The surface that the binder covered was a patch of helix rich in glycine and proline, bordered by a small sheet and a loop. It belonged to a putative Rrf2 family DNA-binding protein from bacteria, and the design was an 87-residue minibinder.

The target sequence: MRLEITQRADLAVRALVVLHRAPTRLKSVDLAAALGTTAGFVPQVMGPLVREGWVRSVPGPTGGYEPVRDIDALNVLDVVEAVDGPTDSGRCVVADRPCAATEPCALHVAWGRARRELVTSLKTMSVGALAVTT

The starting binder: SRFLRAFRRLSPKAQRIILDFARRILRKNGGDLEKAEDDLYDFYSSLYMRVYLEAGYGDRPYEEQENFYEFFDILYESPEAVFEYLQ

The predicted pose of the binder on its target:
């Protein structure tokens, strides 16, 4: 069992930071270079961000990706969940079944606490803050 | 083939968008496969995004999203395969 962010989610957060800093629209090849990935993988990273309305995909050879307004305040949790889905599955860590509120598994309390701390930390991180500190 | 198996797992709408796109590129280039492949690379992200959004893959179960990712990986690696399929 792991408390980790997928490669796609990590790259999505980093892509928003890169676009936030960039003076112009970036093509897939430019984002790939900045992210240390391939141009073929970039659309997999960007798809959820475009679907959420945080990034605009401009089609064609002169196109690329650009941030839509106000991504400065966008928090990391929202980005991670757009890419990976909700961080709380509602499932028991031990039994891989829905945890009942009245009969939680042995690890339910500890796992719930660790998860809440991760969620809180990610909610307090913003793209704008990451753009300044990284 | 890897291409055909991956293509057939896509939704009918995704299949139509991909083939309509491939036909337009091939026609635009007068049947010249090298030029069509170059154009496909230039429009790869655009095609990806159009299929992803219009066929609603972001809302599908994980397995269907993985089928979508696998197909586009194959298309990126072997773009000629889509034009061979049109034969």
């Amino acid at each position: 069992m792991r408390l980790e962010i997928t490669q796609r989610a990590d790259l999505a957060v980093r892509a928003l930071v890169v676009l936030h800093r960039a003076p112009t629209r970036l093509k897939s090849v430019d984002l790939a270079a900045a992210l240390g990935t391939t141009a073929g993988f970039v659309p997999q990273v960007m798809g959820p961000l475009v679907r959420e309305g945080w990034v605009r995909s401009v089609p064609g050879p002169t196109g690329g990706y650009e941030p839509v307004r106000d991504i400065d305040a966008l928090n990391v949790l929202d980005v991670v969940e757009a890419v990976d889905g909700p961080t709380d599955s509602g499932r028991c860590v031990v039994a891989d079944r829905p945890c009942a509120a009245t009969e939680p598994c042995a690890l339910h309390v500890a796992w719930g606490r660790a998860r809440r701390e991760l969620v809180t930390s990610l909610k307090t991180m913003s793209v704008g803050a990451l753009a300044v500190t990284t | 083939s890897r291409f055909l198996r991956a293509f057939r797992r896509l939704s009918p709408k995704a299949q139509r968008i991909i083939l309509d796109f491939a036909r337009r590129i091939l026609r635009k280039n007068g049947g010249d496969l090298e030029k069509a492949e170059d154009d496909l690379y230039d429009f790869y992200s655009s095609l990806y995004m159009r299929v992803y959004l219009e066929a609603g893959y972001g809302d599908r179960p994980y397995e269907e999203q993985e089928n979508f990712y696998e197909f586009f990986d194959i298309l990126y690696e072997s773009p000629e395969a889509v034009f061979e399929y049109l034969q």

The binder's third helix lay along the target's P43, Q44, G47 and R51 and reached the target loop from P59 to P61. Its fourth helix met the target's R8, G40 and Q44. Every structure and verdict here came from computational prediction, not from an assay. Each mutant was compared with the running best, initially the starting design.

## Mutant 1: D38E

D38E was predicted to diminish binding. The binder's D38, in helix 3, had no stable contact with the target, yet with glutamate there the model could not place the binder reliably. The contacts did not explain why.

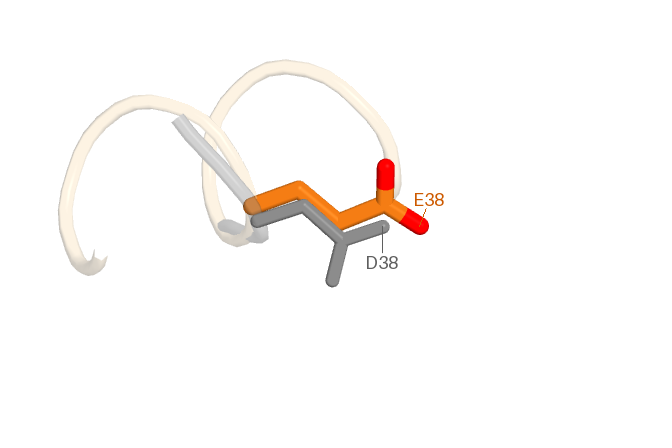
D38E, with no target residue near enough to draw; close-ups show the old side chain in gray, the new one in orange and target residues in blue. In every panel, a dashed line is a polar contact in that particular model; a bond that most other predictions lack is treated as absent in the text.

## Mutant 2: G58Q

The G58Q mutant was expected to be a much weaker binder. This binder loop glycine had only grazed the target's R51, and the substitution left the docking uncertain. Glycine allows backbone angles that other residues resist, so the loop may have needed that freedom.

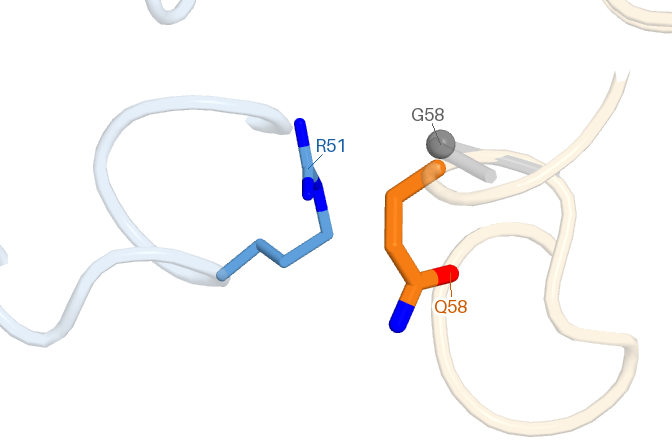
G58Q laid onto the earlier design's pose, beside the target's R51.

## Mutant 3: Y48Q

With Y48Q, predicted binding diminished sharply. The binder's Y48, in helix 3, had rested against the target's P43 and Q44, while the mutant had no dependable pose. Aromatic rings stack well on proline, and glutamine probably could not replace that broad face.

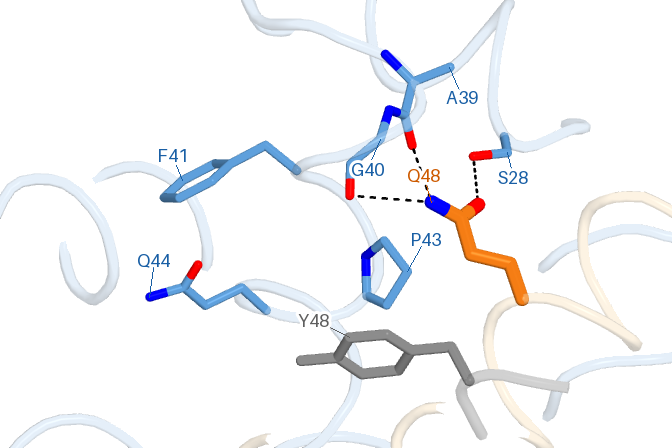
Y48Q with nearby target residues, including G40, P43 and Q44.

## Mutant 4: S46N

S46N gave what was expected to be a weaker binder. The binder's S46 had sat against the target's P59 and hydrogen-bonded to the backbone of G60. Asparagine can also form hydrogen bonds, but no clear binding mode emerged, perhaps because it was too large for so close an approach.

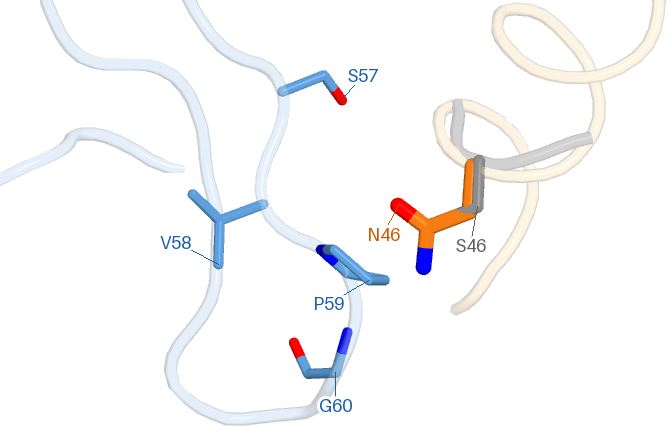
S46N beside the target's S57, V58, P59 and G60.

## Mutant 5: Y41E

Y41E was predicted to boost binding, and it became the running best. Neither residue at this helix 3 position kept a steady hold on the target, although the binder's L53 gained a contact with the target's V50. The effect was presumably indirect, perhaps a change in charge or in how the helix settled.

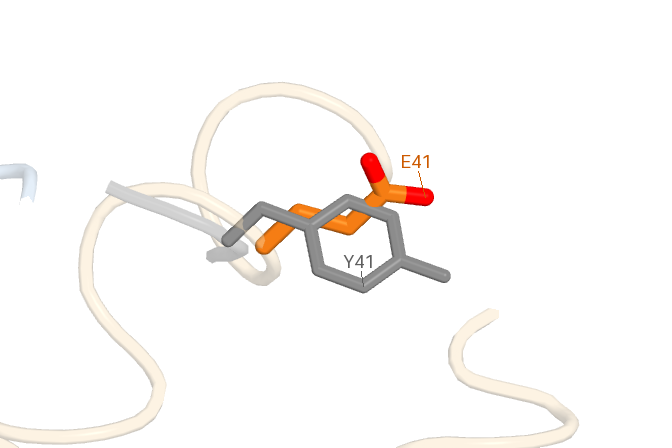
Y41E, with no target residue close enough to be drawn.

## Mutant 6: M49V

A large drop in binding was predicted for M49V. The binder's M49 had nestled among the target's P43, M46, G47, V50 and Y65, and valine left the complex without a convincing arrangement. Short and branched near the backbone, it probably could not reach into this largely nonpolar hollow.

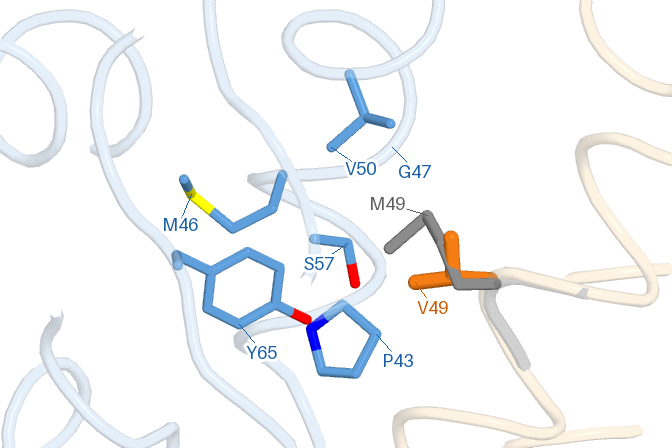
M49V laid onto the earlier design's pose, among the target's P43, M46, G47, V50, S57 and Y65.

## Mutant 7: Y52D

The Y52D mutant was expected to be a weaker binder. The binder's tyrosine had covered the target's G47 and R51, whereas aspartate formed a salt bridge with R51. Meanwhile, the binder's D59 lost its own bridge to R51, its S46 lost the hydrogen bond to G60, and its L53 left V50. The new charge pair apparently displaced an existing one while giving up the ring's packing.

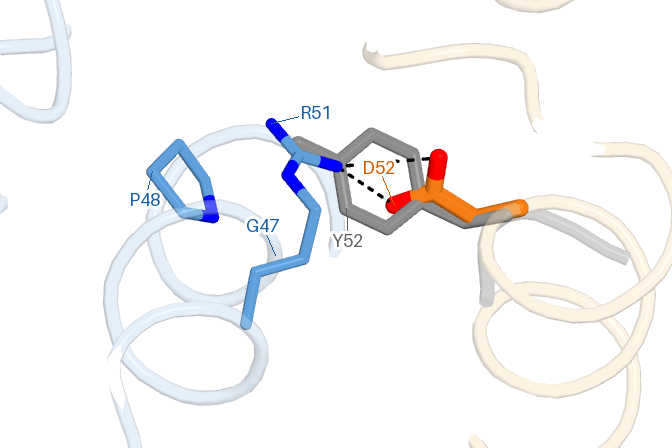
Y52D near the target's G47, P48 and R51.

## Mutant 8: M49I

M49I was predicted to diminish binding greatly. In place of methionine's fit between the target's P43, V50 and Y65, there was no trustworthy pose. Isoleucine is hydrophobic and of similar volume, which suggested that shape and reach mattered here.

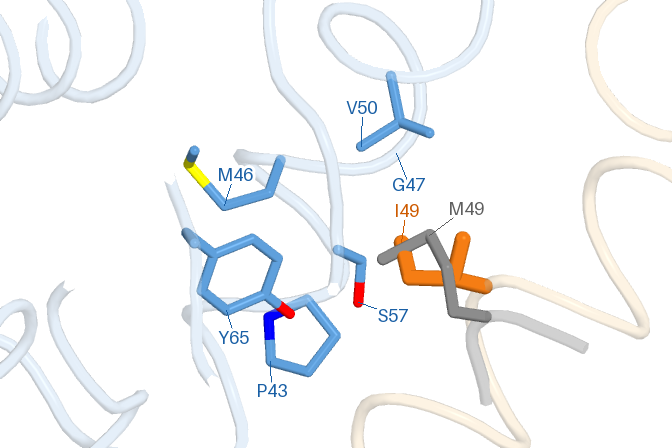
M49I with the target's P43, M46, G47, V50, S57 and Y65.

## Mutant 9: L53Y

For L53Y, the expectation was a far weaker binder. The binder's L53, late in helix 3, had leaned on the target's V50 and R51. With tyrosine the docking became unreliable, possibly because the longer, rigid side chain did not fit there.

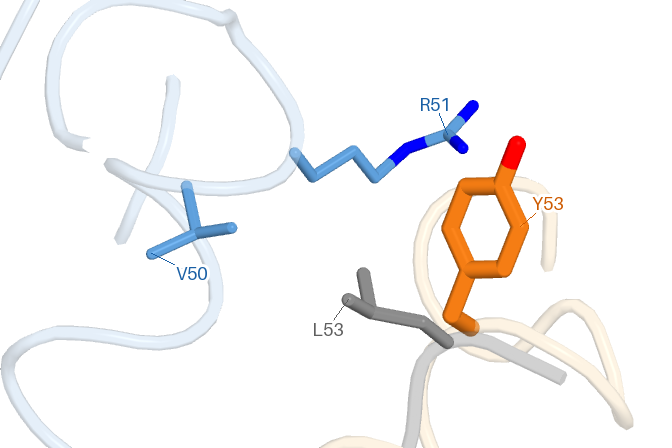
L53Y beside the target's V50 and R51.

## Mutant 10: L53R

Predicted binding diminished steeply with L53R. Leucine's contacts with the target's V50 and R51 again gave way to an uncertain pose. Arginine would bring positive charge next to R51, but neutral tyrosine had also fared badly, so losing a compact nonpolar fit was the likelier shared cause.

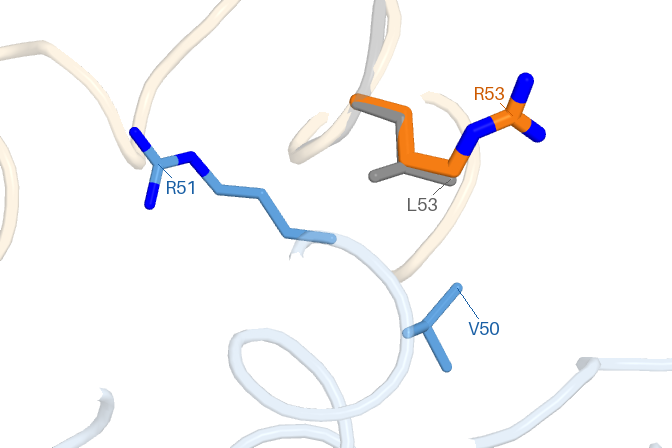
L53R laid onto the earlier design's pose, beside the target's V50 and R51.

## Mutant 11: F43W

The F43W mutant was expected to be a stronger binder, and it joined Y41E in the running best. The binder's phenylalanine had lain on the target's G60 and P61; tryptophan kept those contacts and extended to P59. Glycine leaves its backbone exposed and proline offers a nonpolar ring, so this loop plausibly suited a wider aromatic face.

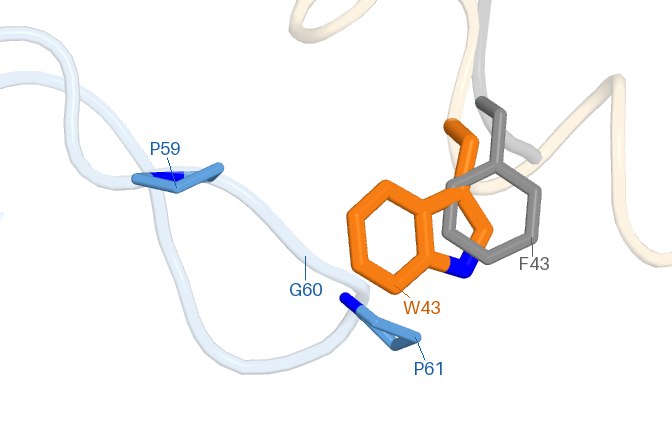
F43W against the target's P59, G60 and P61.

## Mutant 12: M49E

M49E was predicted to diminish binding severely. Methionine's contacts around the target's M46, V50 and Y65 were replaced by no credible pose. Glutamate has similar reach, but burying its charge in a nonpolar hollow was probably costly.

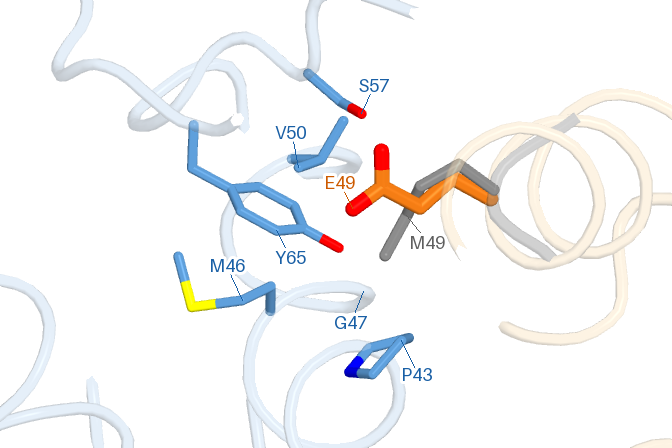
M49E laid onto the earlier design's pose, among the target's P43, M46, G47, V50, S57 and Y65.

## Mutant 13: Y48I

Y48I yielded what was expected to be a much weaker binder. Without the binder's ring on the target's P43 and Q44, the model again could not settle on a placement. Since both polar glutamine and nonpolar isoleucine fell short, the position seemed to need tyrosine's size and flat shape.

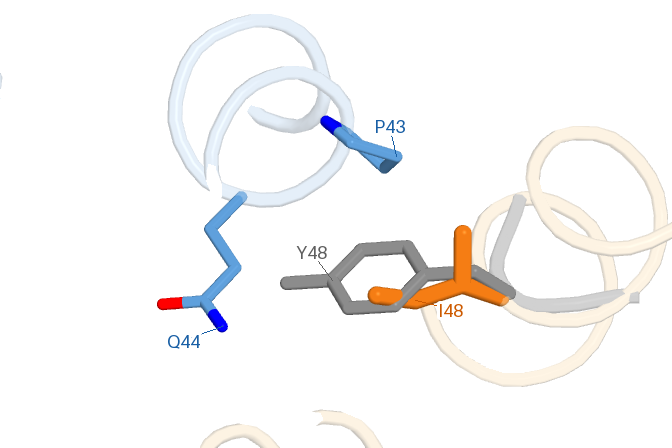
Y48I beside the target's P43 and Q44.

## Mutant 14: S45D

A boost in binding was predicted for S45D, which was carried into the running best. The binder's S45 had hydrogen-bonded to the target's S28. Aspartate kept that bond, added one to Y65, and pressed against P43 and Y65. Its carboxylate could accept hydrogen bonds from both hydroxyls, which likely outweighed the accompanying loss of contact between the binder's L53 and the target's V50.

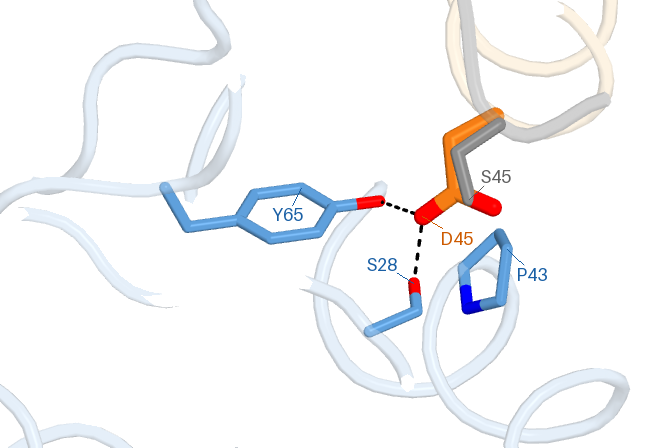
S45D with the target's S28, P43 and Y65.

## Mutant 15: M49I

M49I, now made on a binder that also carried F43W and S45D, was expected to be a weaker binder. This time the pose held: isoleucine touched the target's V50 and S57 but lacked methionine's contacts with P43, M46, G47 and Y65. The intervening substitutions may have steadied the complex enough to soften the penalty, though neither was tested alone with M49I.

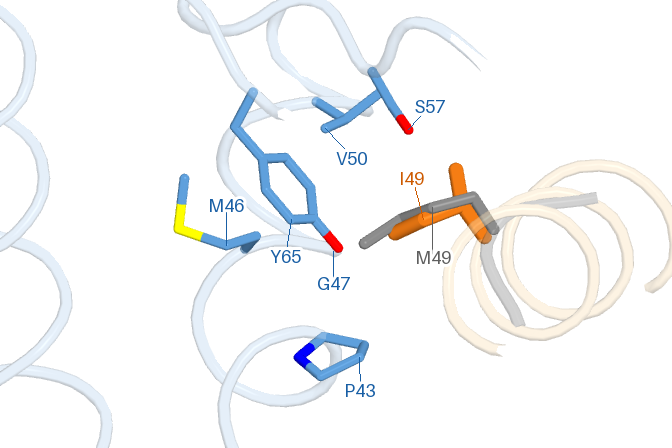
M49I on the later background, with the target's P43, M46, G47, V50, S57 and Y65.

## Mutant 16: R60A

R60A left predicted binding about the same, and it was not kept. Neither side chain at this binder loop position engaged the target consistently. The backbone of the binder's G58 gained a hydrogen bond to the target's R51 while the binder's Y52 lost its contact with R51, changes that may have offset each other.

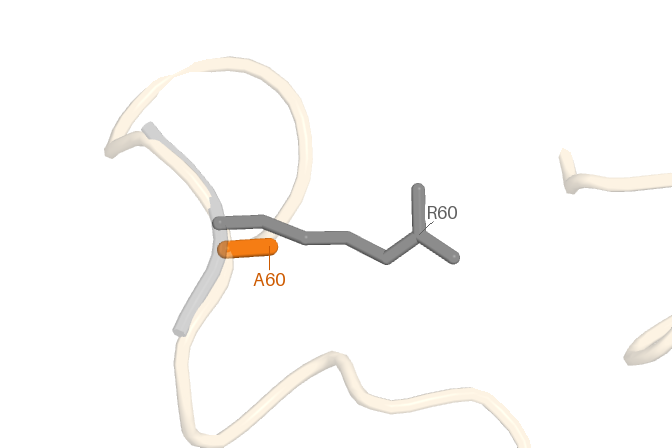
R60A, with no target residue within drawing range.

## Mutant 17: D73Y

With D73Y, binding was expected to be essentially unchanged, so the running best stood. The binder's D73, in helix 4, had hydrogen-bonded to the target's Q44, whereas tyrosine lay against G40. A polar contact had apparently been traded for packing of similar worth.

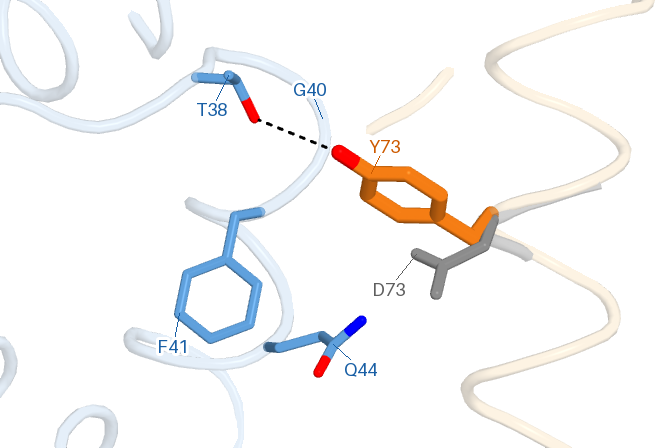
D73Y near the target's T38, G40, F41 and Q44.

## The final design

The best design overall combined Y41E, F43W and S45D. It had a confidently modelled interface and was expected to be a much stronger binder than the starting design.

Its sequence: SRFLRAFRRLSPKAQRIILDFARRILRKNGGDLEKAEDDLEDWYDSLYMRVYLEAGYGDRPYEEQENFYEFFDILYESPEAVFEYLQ

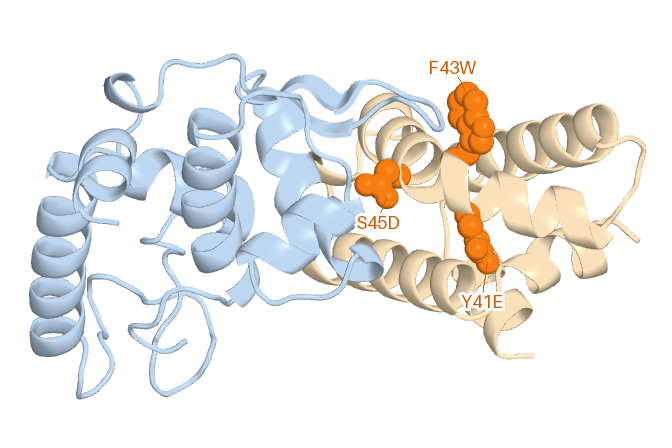
The final complex, with the target in pale blue, the binder in pale orange and the side chains of Y41E, F43W and S45D as orange spheres.

## What this target wanted

The predictions favored an interface carried by the binder's third helix, with a flexible, nonpolar methionine at position 49 reaching among the target's P43, M46, G47, V50 and Y65. They favored aromatic rings over the target's prolines and glycines: tryptophan at binder position 43 on the P59 to P61 loop, tyrosine at 48 on P43 and Q44, and tyrosine at 52 on G47 and R51.

Around these, the preferred binder residues were aspartate at 45 for the hydroxyls of the target's S28 and Y65, a small serine at 46 for its G60 backbone, and leucine at 53 beside its R51, which paired with the binder's D59. Away from steady contact, the predictions favored the binder's D38, E41 and G58, for less certain reasons, while positions 60 and 73 tolerated the substitutions tried.

They disfavored branched or charged replacements at binder position 49, loss of the rings at 48 or 52, and larger side chains at 46, 53 or 58. Even a new salt bridge to the target's R51 was predicted to diminish binding when it came at the cost of existing contacts.